Engineer: The target is Immunity protein 53 from Streptosporangiaceae: MLQDRRRDAIRMLDESDRPHLYWHGVDDDGHVWLFETVIDDGGEYWPVRHAELGSDGLARRYSWSHLEDEHGFLAEGPIYPDDFGLNSLTAEEFGTLWDALSQ

The starting antibody Fv is: VH: QVQLQESGPGLVKPSETLSLTCAVSGHSISSNYFWGWIRQPPGRGLEWIGSIYRGGKTVTNPSLKSRATISVDTSKNQFSLKLNSVTAADTAVYYCARRRFPLPRLAYWGQGTLVTVSS VL: DIQLTQSPSFLSASVGDRVTIICRASQGGLATVAWYQQKPGKAPKLLIYASSRLQSGVPSRFSGSGSGTEFTLTISSLQPEDFATYYCQQSSKRLWTFGQGTKVEIK

A model of the two together, with the target as the first chain:
């Protein structure tokens, strides 16, 4: 029930006709973050995919079809790109980086 | 390893300003972390006061918005709380804490400092 | 504004008991909760994050679950060191919200 409902809600958001926006940033530990978000009616950004590249070189990718594993989980959002110092990406830039982080 | 330590006066008179500082060691405050203040009245629950983000942006609990100011001094690696016009209701243990972006968790807390508002 | 309500606010239990604490959010959504343990005179200690993930160094007898409006913290076999107050916490719209707490005392 609980995991299935979260998965279905994120999938419906991802598959909706709402705008998708893409972001990236680097944290203090040198950890690279990528986000694909969908904007809701209230102007908040909800992650539908995210990826991490650790300083150890290990990549982790999350989506509605892969919500969590032993290393982490899809960010539950909402996120606020301005508050986190995230930079925008085009869909093509995100897609290239996302595919490069496949395992 | 990150360590947080609260400091400031333990006693404040009513109507005056409560001032606290959180010293951060082992990490730079100018990072992509959220630095916050939480308080706990004796025998009561936890109440978030506010947070400061990268670039100096702040968010404050609406119930305290008119009275609370959070600031950062990156040269001293400290962030601070000022709470104006205090009353006995502001007597509490005050904690500083850190939340790591984008994770929804507060893994690092200061030890807390009791502030008593009394004549 | 999100409000978090814990049930029960207070419970009395014995060593070895299975304890379940419920946290209910006033509004449902995609947000998760974190759970904290606090002993008298100490800062809260993170136990569970993202509703169900165990913080490093926390014993496996602690577990969390839930989504939407209802979340649970479970202690499968209560130990003497587990007598404490437990808080749930959620972030929404940049606000940090705590539940009122659940005090677990020895029976």
């Amino acid at each position: 029930m609980l995991q299935d409902r979260r998965r279905d809600a994120i999938r419906m958001l991802d598959e909706s006709d709402r705008p998708h926006l893409y972001w990236h940033g680097v944290d203090d530990d040198g950890h690279v973050w990528l986000f694909e978000t969908v904007i809701d009616d209230g102007g908040e950004y909800w992650p539908v995919r995210h990826a991490e590249l650790g300083s150890d070189g290990l990549a982790r990718r999350y989506s509605w079809s892969h919500l969590e594993d032993e290393h982490g989980f899809l960010a539950e959002g909402p996120i606020y790109p301005d508050d986190f110092g995230l930079n925008s990406l085009t869909a093509e830039e995100f897609g290239t980086l996302w595919d490069a982080l496949s395992q | 390893q990150v360590q947080l330590q609260e400091s400031g006066p333990g006693l404040v008179k009513p109507s005056e300003t409560l001032s606290l500082t959180c010293a951060v060691s082992g990490h730079s405050i100018s990072s992509n972390y959220f630095w916050g203040w939480i308080r706990q009245p004796p025998g009561r629950g936890l109440e978030w006061i506010g947070s400061i983000y990268r670039g100096g942006k702040t968010v404050t609990n609406p119930s305290l918005k008119s009275r609370a100011t959070i600031s950062v001094d990156t040269s001293k690696n400290q962030f601070s709380l000022k709470l104006n016009s205090v009353t006995a209701a502001d007597t509490a243990v005050y904690y500083c804490a850190r939340r790591r972006f984008p994770l929804p968790r507060l893994a690092y807390w200061g030890q807390g400092t009791l502030v008593t508002v009394s004549s | 504004d999100i409000q978090l309500t814990q049930s029960p606010s207070f419970l009395s239990a014995s060593v070895g008991d299975r304890v379940t604490i419920i946290c209910r959010a006033s509004q449902g959504g995609l947000a998760t909760v974190a759970w904290y343990q606090q002993k008298p005179g100490k800062a809260p200690k993170l136990l569970i994050y993202a509703s169900s993930r165990l913080q490093s160094g926390v014993p496996s007898r602690f577990s969390g679950s839930g989504s939407g409006t209802e979340f649970t913290l479970t202690i499968s076999s209560l130990q003497p060191e587990d007598f404490a107050t437990y808080y749930c916490q959620q972030s929404s719209k940049r606000l940090w919200t705590f539940g009122q707490g659940t005090k677990v005392e020895i029976k």

Where do they meet?

Analyst: All structures and binding outcomes here are computed; none has been measured. Numbering is sequential along each chain, and residues with no chain named are the target's. The site combines aromatic surfaces, including W33, F35, W46, F73 and F84, with the acidic D28, D29, E76 and D83.

Engineer: In CDR-L3, light-chain K93 hydrogen-bonds to Y80 through its backbone. Does K93->L raise, lower or preserve binding?

Analyst: It is predicted to lower it, and the variant cannot be placed reliably. Leucine could make the same backbone bond, so that contact doesn't explain the loss.

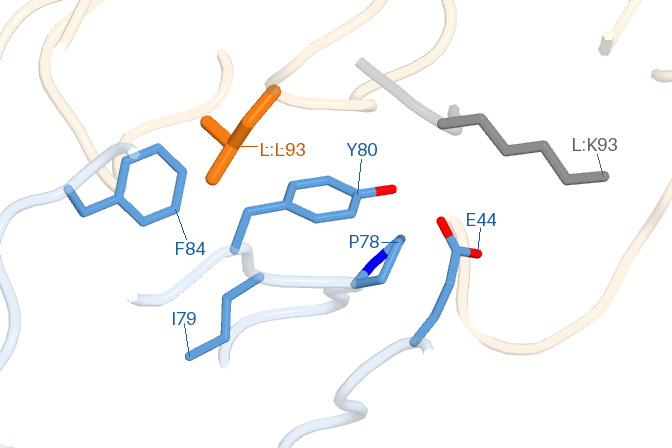
Light-chain K93->L laid onto the parent's pose near E44 and Y80, with the old side chain gray, the new orange and target residues blue. Dashes in these pictures mark polar contacts in a single prediction; the discussion ignores those that don't recur across predictions.

Engineer: Heavy-chain S31 in CDR-H1 hydrogen-bonds to D28, and heavy-chain L103 in CDR-H3 grazes F73. Tell me whether S31->G + L103->R affects binding.

Analyst: It seems to: predicted binding improves, making this the parent. Glycine bonds to D28 through its backbone. Arginine lies against F73, hydrogen-bonds to its backbone and forms a salt bridge with E76. Heavy-chain F101 also reaches I79. A long cation plausibly suits this aromatic and acidic patch, though this variant doesn't separate the mutations.

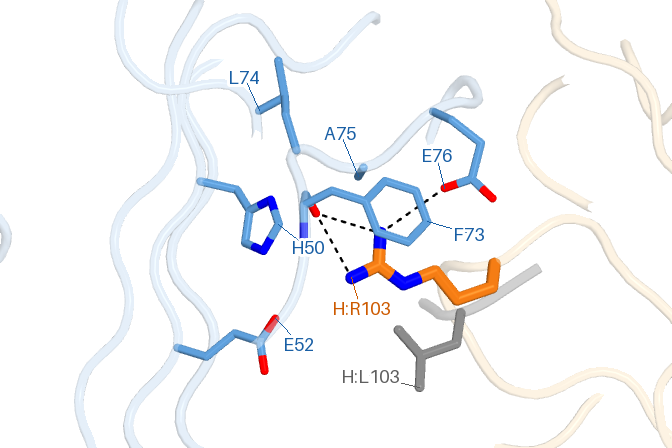
Heavy-chain L103->R near F73 and E76.

Engineer: Heavy-chain N32 rests against D27 and F84, heavy-chain K57 in CDR-H2 bonds to D82's backbone and pairs with D83, and heavy-chain R105 skims F73 and E76. Which way does affinity move with N32->G + K57->R + R105->Y?

Analyst: Upward in the prediction, so all three carry forward. Glycine's backbone bonds to D27, arginine keeps the D82 bond and lies along D83 and G85, and tyrosine stays marginal. Heavy-chain Y33 and R100 lose polar contacts, so the gain has no clear explanation.

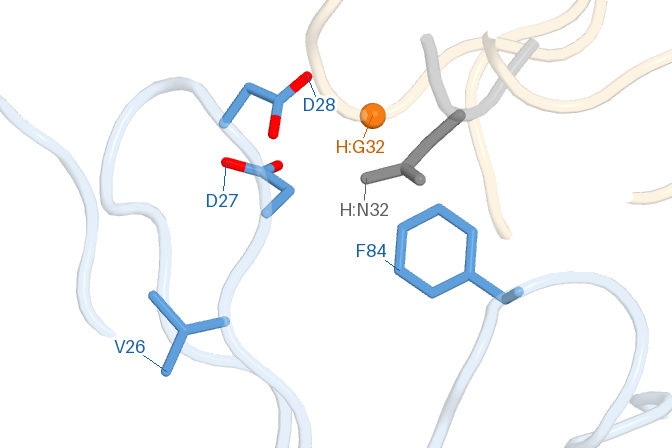
Heavy-chain N32->G near D27 and F84.

Engineer: Heavy-chain S30 touches D28, while heavy-chain R100 just reaches the target's H31 and W33. Does S30->Y + R100->G improve binding?

Analyst: No, predicted binding is far worse, with no dependable pose. Tyrosine may crowd CDR-H1, or glycine may loosen CDR-H3 and remove useful charge.

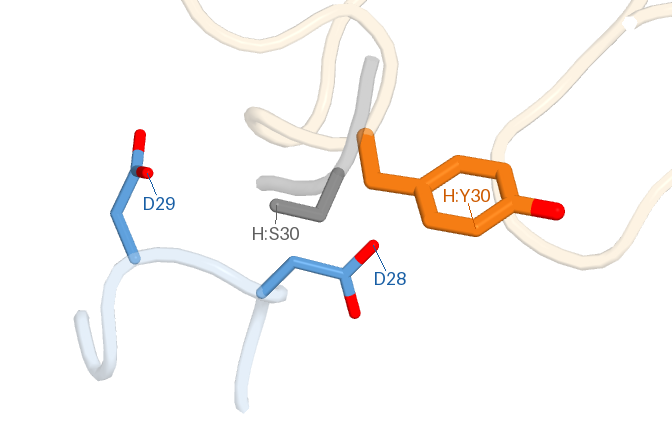
Heavy-chain S30->Y near D28 and D29.

Engineer: Light-chain R53 in CDR-L2 forms a salt bridge with E68, and light-chain S92 brushes E44, W46, P78 and Y80. Does R53->D + S92->L raise, lower or preserve binding?

Analyst: It lowers modelled binding sharply. Aspartate bonds to Q3 but sits near E68 and E76, leucine remains peripheral, and heavy-chain R103 loses its bond to F73. Charge repulsion is a likely contributor, though it isn't isolated.

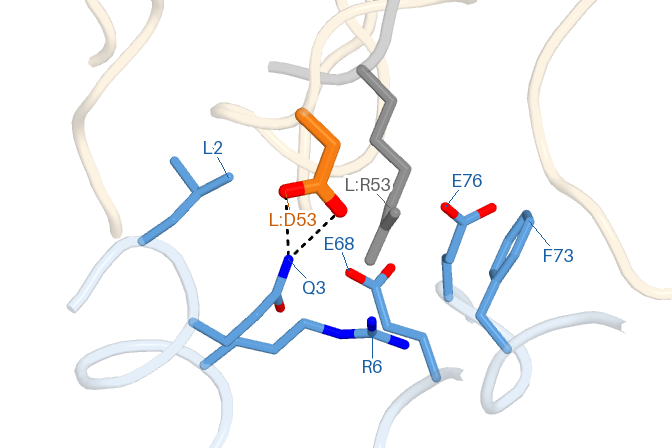
Light-chain R53->D near Q3, E68 and E76.

Engineer: Heavy-chain Y33 in CDR-H1 now has no lasting target contact. Tell me whether Y33->M affects binding.

Analyst: It seems to: computed binding improves, and this becomes the parent. The pose shifts, with methionine fitting against D27, D28 and F84 and bonding to D28 through its backbone. Heavy-chain H27 and R54 gain hydrogen bonds, while heavy-chain G32 and F34 lose contacts. A flexible, uncharged side chain probably fits where the ring cannot.

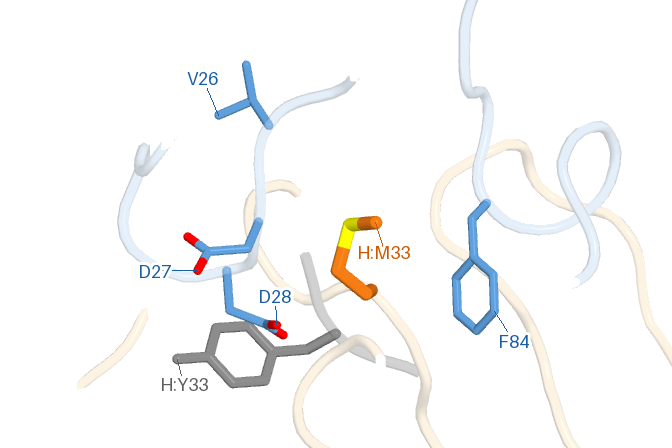
Heavy-chain Y33->M near D27, D28 and F84, with the old binder laid onto the new pose.

Engineer: Neighbouring heavy-chain F34 only grazes F84. Which way does affinity move with F34->Y?

Analyst: Predicted affinity stays about level, and the parent stands. Tyrosine finds no stable contact, so its hydroxyl apparently adds little.

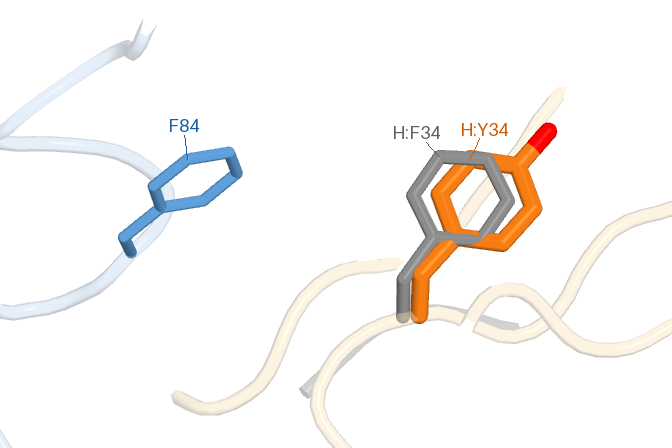
Heavy-chain F34->Y near F84.

Engineer: Light-chain A31 in CDR-L1 skims W46. Does A31->G improve binding?

Analyst: No, the prediction is roughly neutral, so alanine stays. Glycine skims W46 too, and light-chain L30 gains contact with A9 and L13. The methyl group seems dispensable.

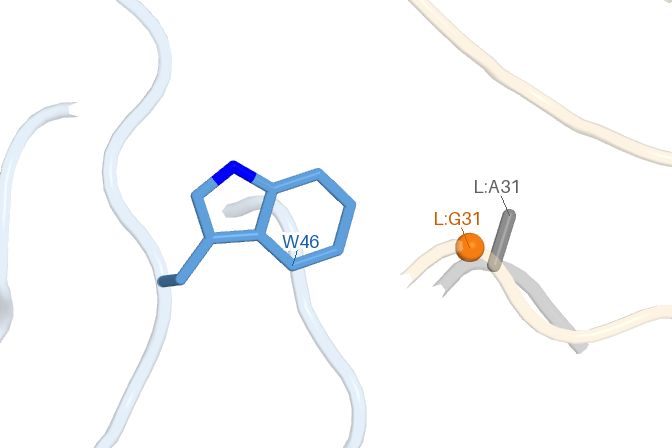
Light-chain A31->G near W46.

Engineer: Heavy-chain R103 engages F73 and E76. Does the reversion R103->L raise, lower or preserve binding?

Analyst: It lowers predicted binding. Leucine still touches F73 but offers neither the hydrogen bond nor the salt bridge. This isolates the arginine and suggests that its charged tip matters.

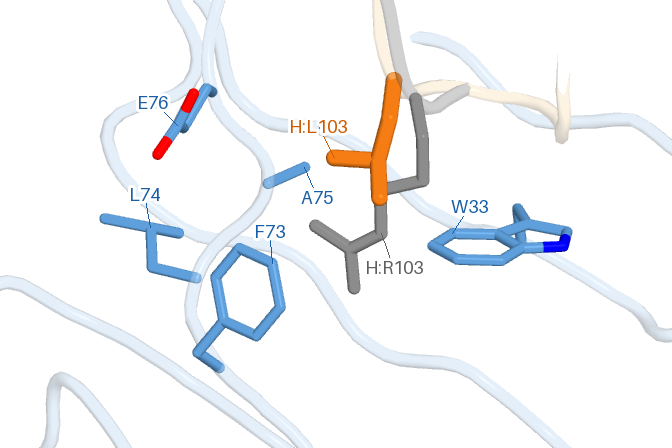
Heavy-chain R103->L near F73 and E76.

Engineer: Heavy-chain F34 brushes F84, and light-chain S92 now hydrogen-bonds to E44. Tell me whether F34->Y + S92->E affects binding.

Analyst: It seems to: modelled binding weakens. Tyrosine remains unengaged, while glutamate touches W46 but sits near the negative E44. Since the tyrosine alone is neutral, trading a hydrogen bond for repulsion is the likely cost.

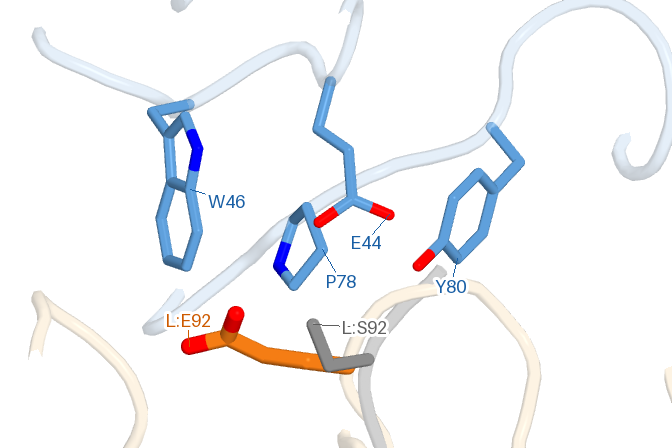
Light-chain S92->E near E44 and W46.

Engineer: Heavy-chain M33 contacts D27, D28 and F84, and heavy-chain R99 in CDR-H3 also leans on F84. Which way does affinity move with M33->Y + R99->H?

Analyst: Steeply downward in the prediction. Tyrosine merely grazes D29, histidine holds no contact, and heavy-chain H27 and R98 lose bonds to D28. The rings may fit poorly where flexible side chains reach F84, but their separate shares are unclear.

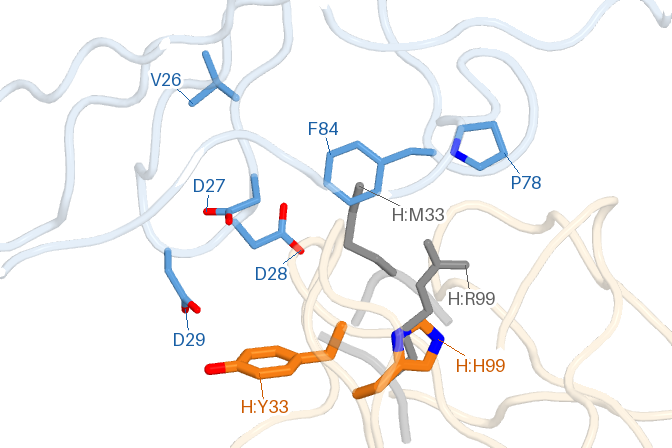
Heavy-chain M33->Y + R99->H near D28, D29 and F84.

Engineer: Heavy-chain Y53 in CDR-H2 covers D83 and F84, while heavy-chain Y105 just reaches E76. Does Y53->Q + Y105->G improve binding?

Analyst: No, computed binding is far worse. Glutamine retains only D83, glycine is unengaged, and heavy-chain M33 no longer nestles against D27 and D28. Lost aromatic packing or a looser CDR-H3 could be responsible.

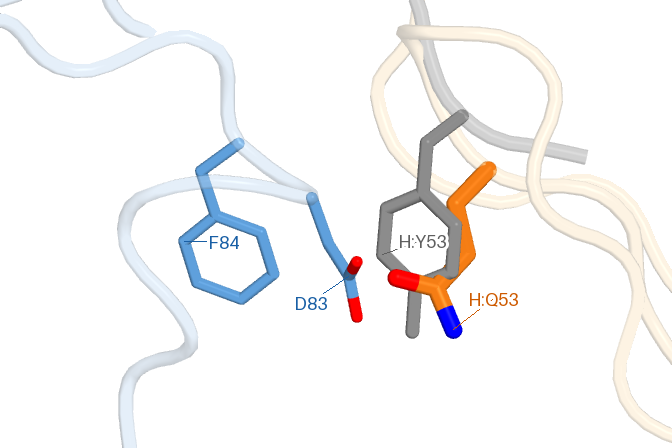
Heavy-chain Y53->Q near D83 and F84.

Engineer: Light-chain L30 touches W46 and bonds to R6 through its backbone. In the framework, light-chain Y49 rests on F73. Does L30->F + Y49->I raise, lower or preserve binding?

Analyst: It roughly preserves predicted binding, and neither is kept. Phenylalanine meets A9, L13 and W46 without the R6 bond, and isoleucine still meets F73. Both spots seem to tolerate another hydrophobic shape.

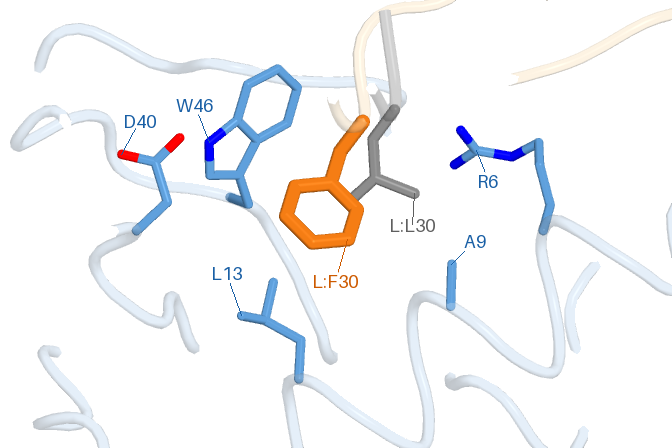
Light-chain L30->F near A9, L13 and W46.

Engineer: Heavy-chain F34 grazes F84, heavy-chain V59 in CDR-H2 has no regular partner, and light-chain S92 bonds to E44. Tell me whether F34->Y + V59->H + S92->E affects binding.

Analyst: It doesn't appear to in the prediction, so the parent stays. Tyrosine is again idle, histidine hydrogen-bonds to D83, and glutamate lies against W46 and P78. Histidine seems to offset the other two mutations' cost, perhaps through that new bond.

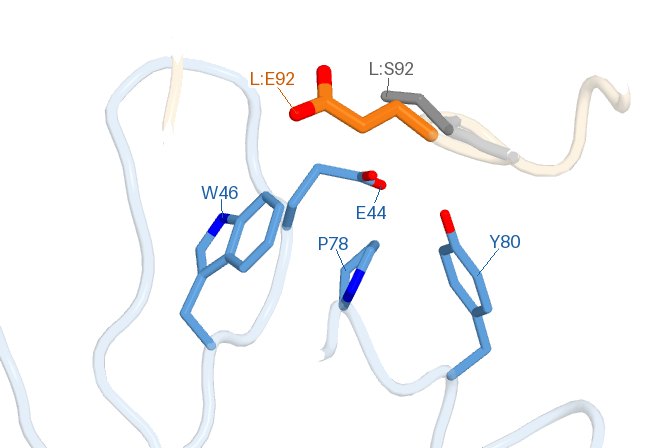
Light-chain S92->E near E44, W46 and P78.

Engineer: Heavy-chain P102 in CDR-H3 sits on W33 and F35. Which way does affinity move with P102->L?

Analyst: Downward, as modelled. Leucine keeps both and adds I79 and F84, but heavy-chain H27 loses D28 and light-chain L30 loses its R6 bond. Proline's compact rigidity may seat the whole interface better.

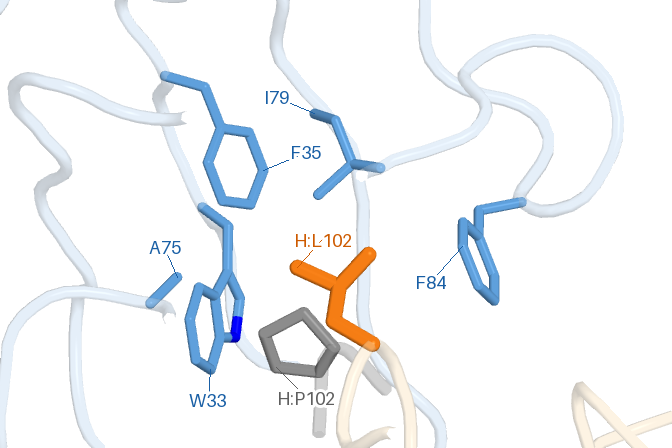
Heavy-chain P102->L near W33, F35, I79 and F84.

Engineer: Light-chain Y49 lies against F73. Does Y49->S improve binding?

Analyst: No, it's predicted to be roughly neutral, and tyrosine stays. Serine scarcely reaches F73, while light-chain R53 gains a bond to D69's backbone. The ring seems optional, perhaps because other residues also cover F73.

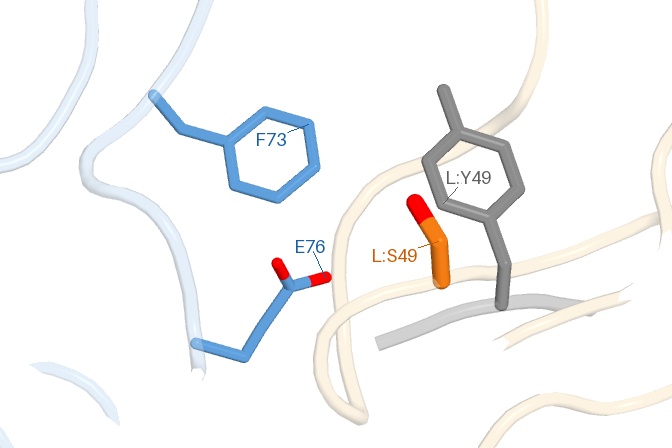
Light-chain Y49->S near F73 and E76.

Engineer: Heavy-chain M33 fits against D27, D28 and F84. Does M33->R raise, lower or preserve binding?

Analyst: It lowers computed binding. Arginine keeps F84 and the backbone bond to D28, and adds a bond to V26's backbone, but loses the close fit against both aspartates. Shape seems to outweigh complementary charge here.

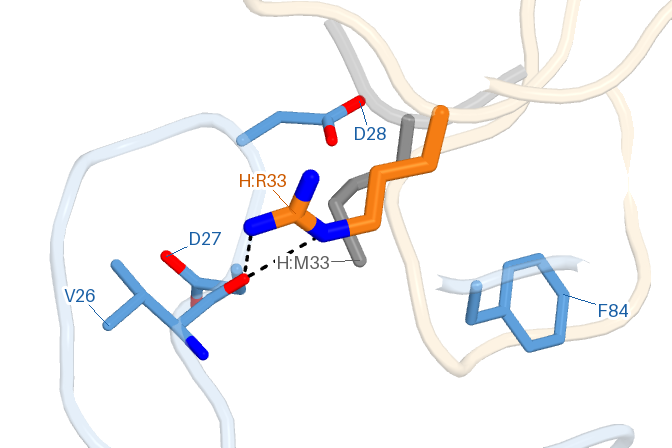
Heavy-chain M33->R near V26, D27, D28 and F84.

Engineer: Heavy-chain G31 brushes D27 and D28, and light-chain T32 in CDR-L1 touches E76. Tell me whether G31->M + T32->Y affects binding.

Analyst: It isn't predicted to, so neither carries forward. Methionine reaches D29, and tyrosine keeps E76 while hydrogen-bonding to R6. The contacts don't explain why these additions bring no gain.

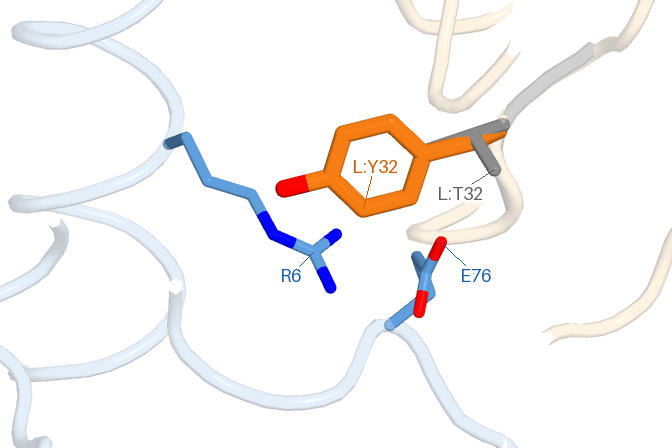
Light-chain T32->Y near R6 and E76.

Engineer: Which design comes out best?

Analyst: The parent carrying heavy-chain S31->G + N32->G + Y33->M + K57->R + L103->R + R105->Y, with the light chain unchanged. It is predicted to bind far better than the start, with a confidently modelled interface: VH: QVQLQESGPGLVKPSETLSLTCAVSGHSISGGMFWGWIRQPPGRGLEWIGSIYRGGRTVTNPSLKSRATISVDTSKNQFSLKLNSVTAADTAVYYCARRRFPRPYLAYWGQGTLVTVSS VL: DIQLTQSPSFLSASVGDRVTIICRASQGGLATVAWYQQKPGKAPKLLIYASSRLQSGVPSRFSGSGSGTEFTLTISSLQPEDFATYYCQQSSKRLWTFGQGTKVEIK

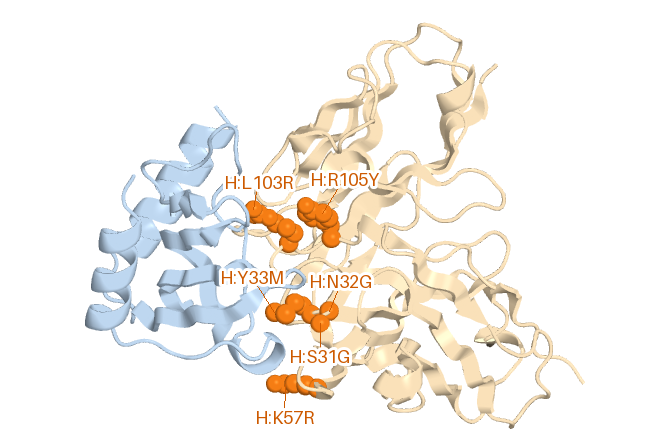
The whole final complex, with the target pale blue, the binder pale orange and side chains that differ from the start as orange spheres.

Engineer: What does this target want from a binder?

Analyst: The predictions favor a hydrophobic centre bordered by well-placed positive charges. Heavy-chain F101 and P102 cover W33 and F35, with proline preferred to leucine at 102. Heavy-chain M33, Y53 and R99 surround F84, and position 33 prefers flexible, uncharged methionine to tyrosine or arginine.

Among the charges, heavy-chain R103 at F73 and E76 has the clearest support. Heavy-chain R98 and R100 pair with D28 and D29, heavy-chain R57 and light-chain R94 with D83, and light-chain R53 with E68, though none of these is tested alone. Light-chain 93 prefers lysine to leucine, while light-chain 31 and 49 tolerate smaller side chains.

The predictions argue against placing acids beside E44, E68 or E76 and, on the evidence of paired mutations only, against glycine at heavy-chain 100 or 105. They give little reason to add bulk simply for more contacts, especially when it disturbs the hold on D28.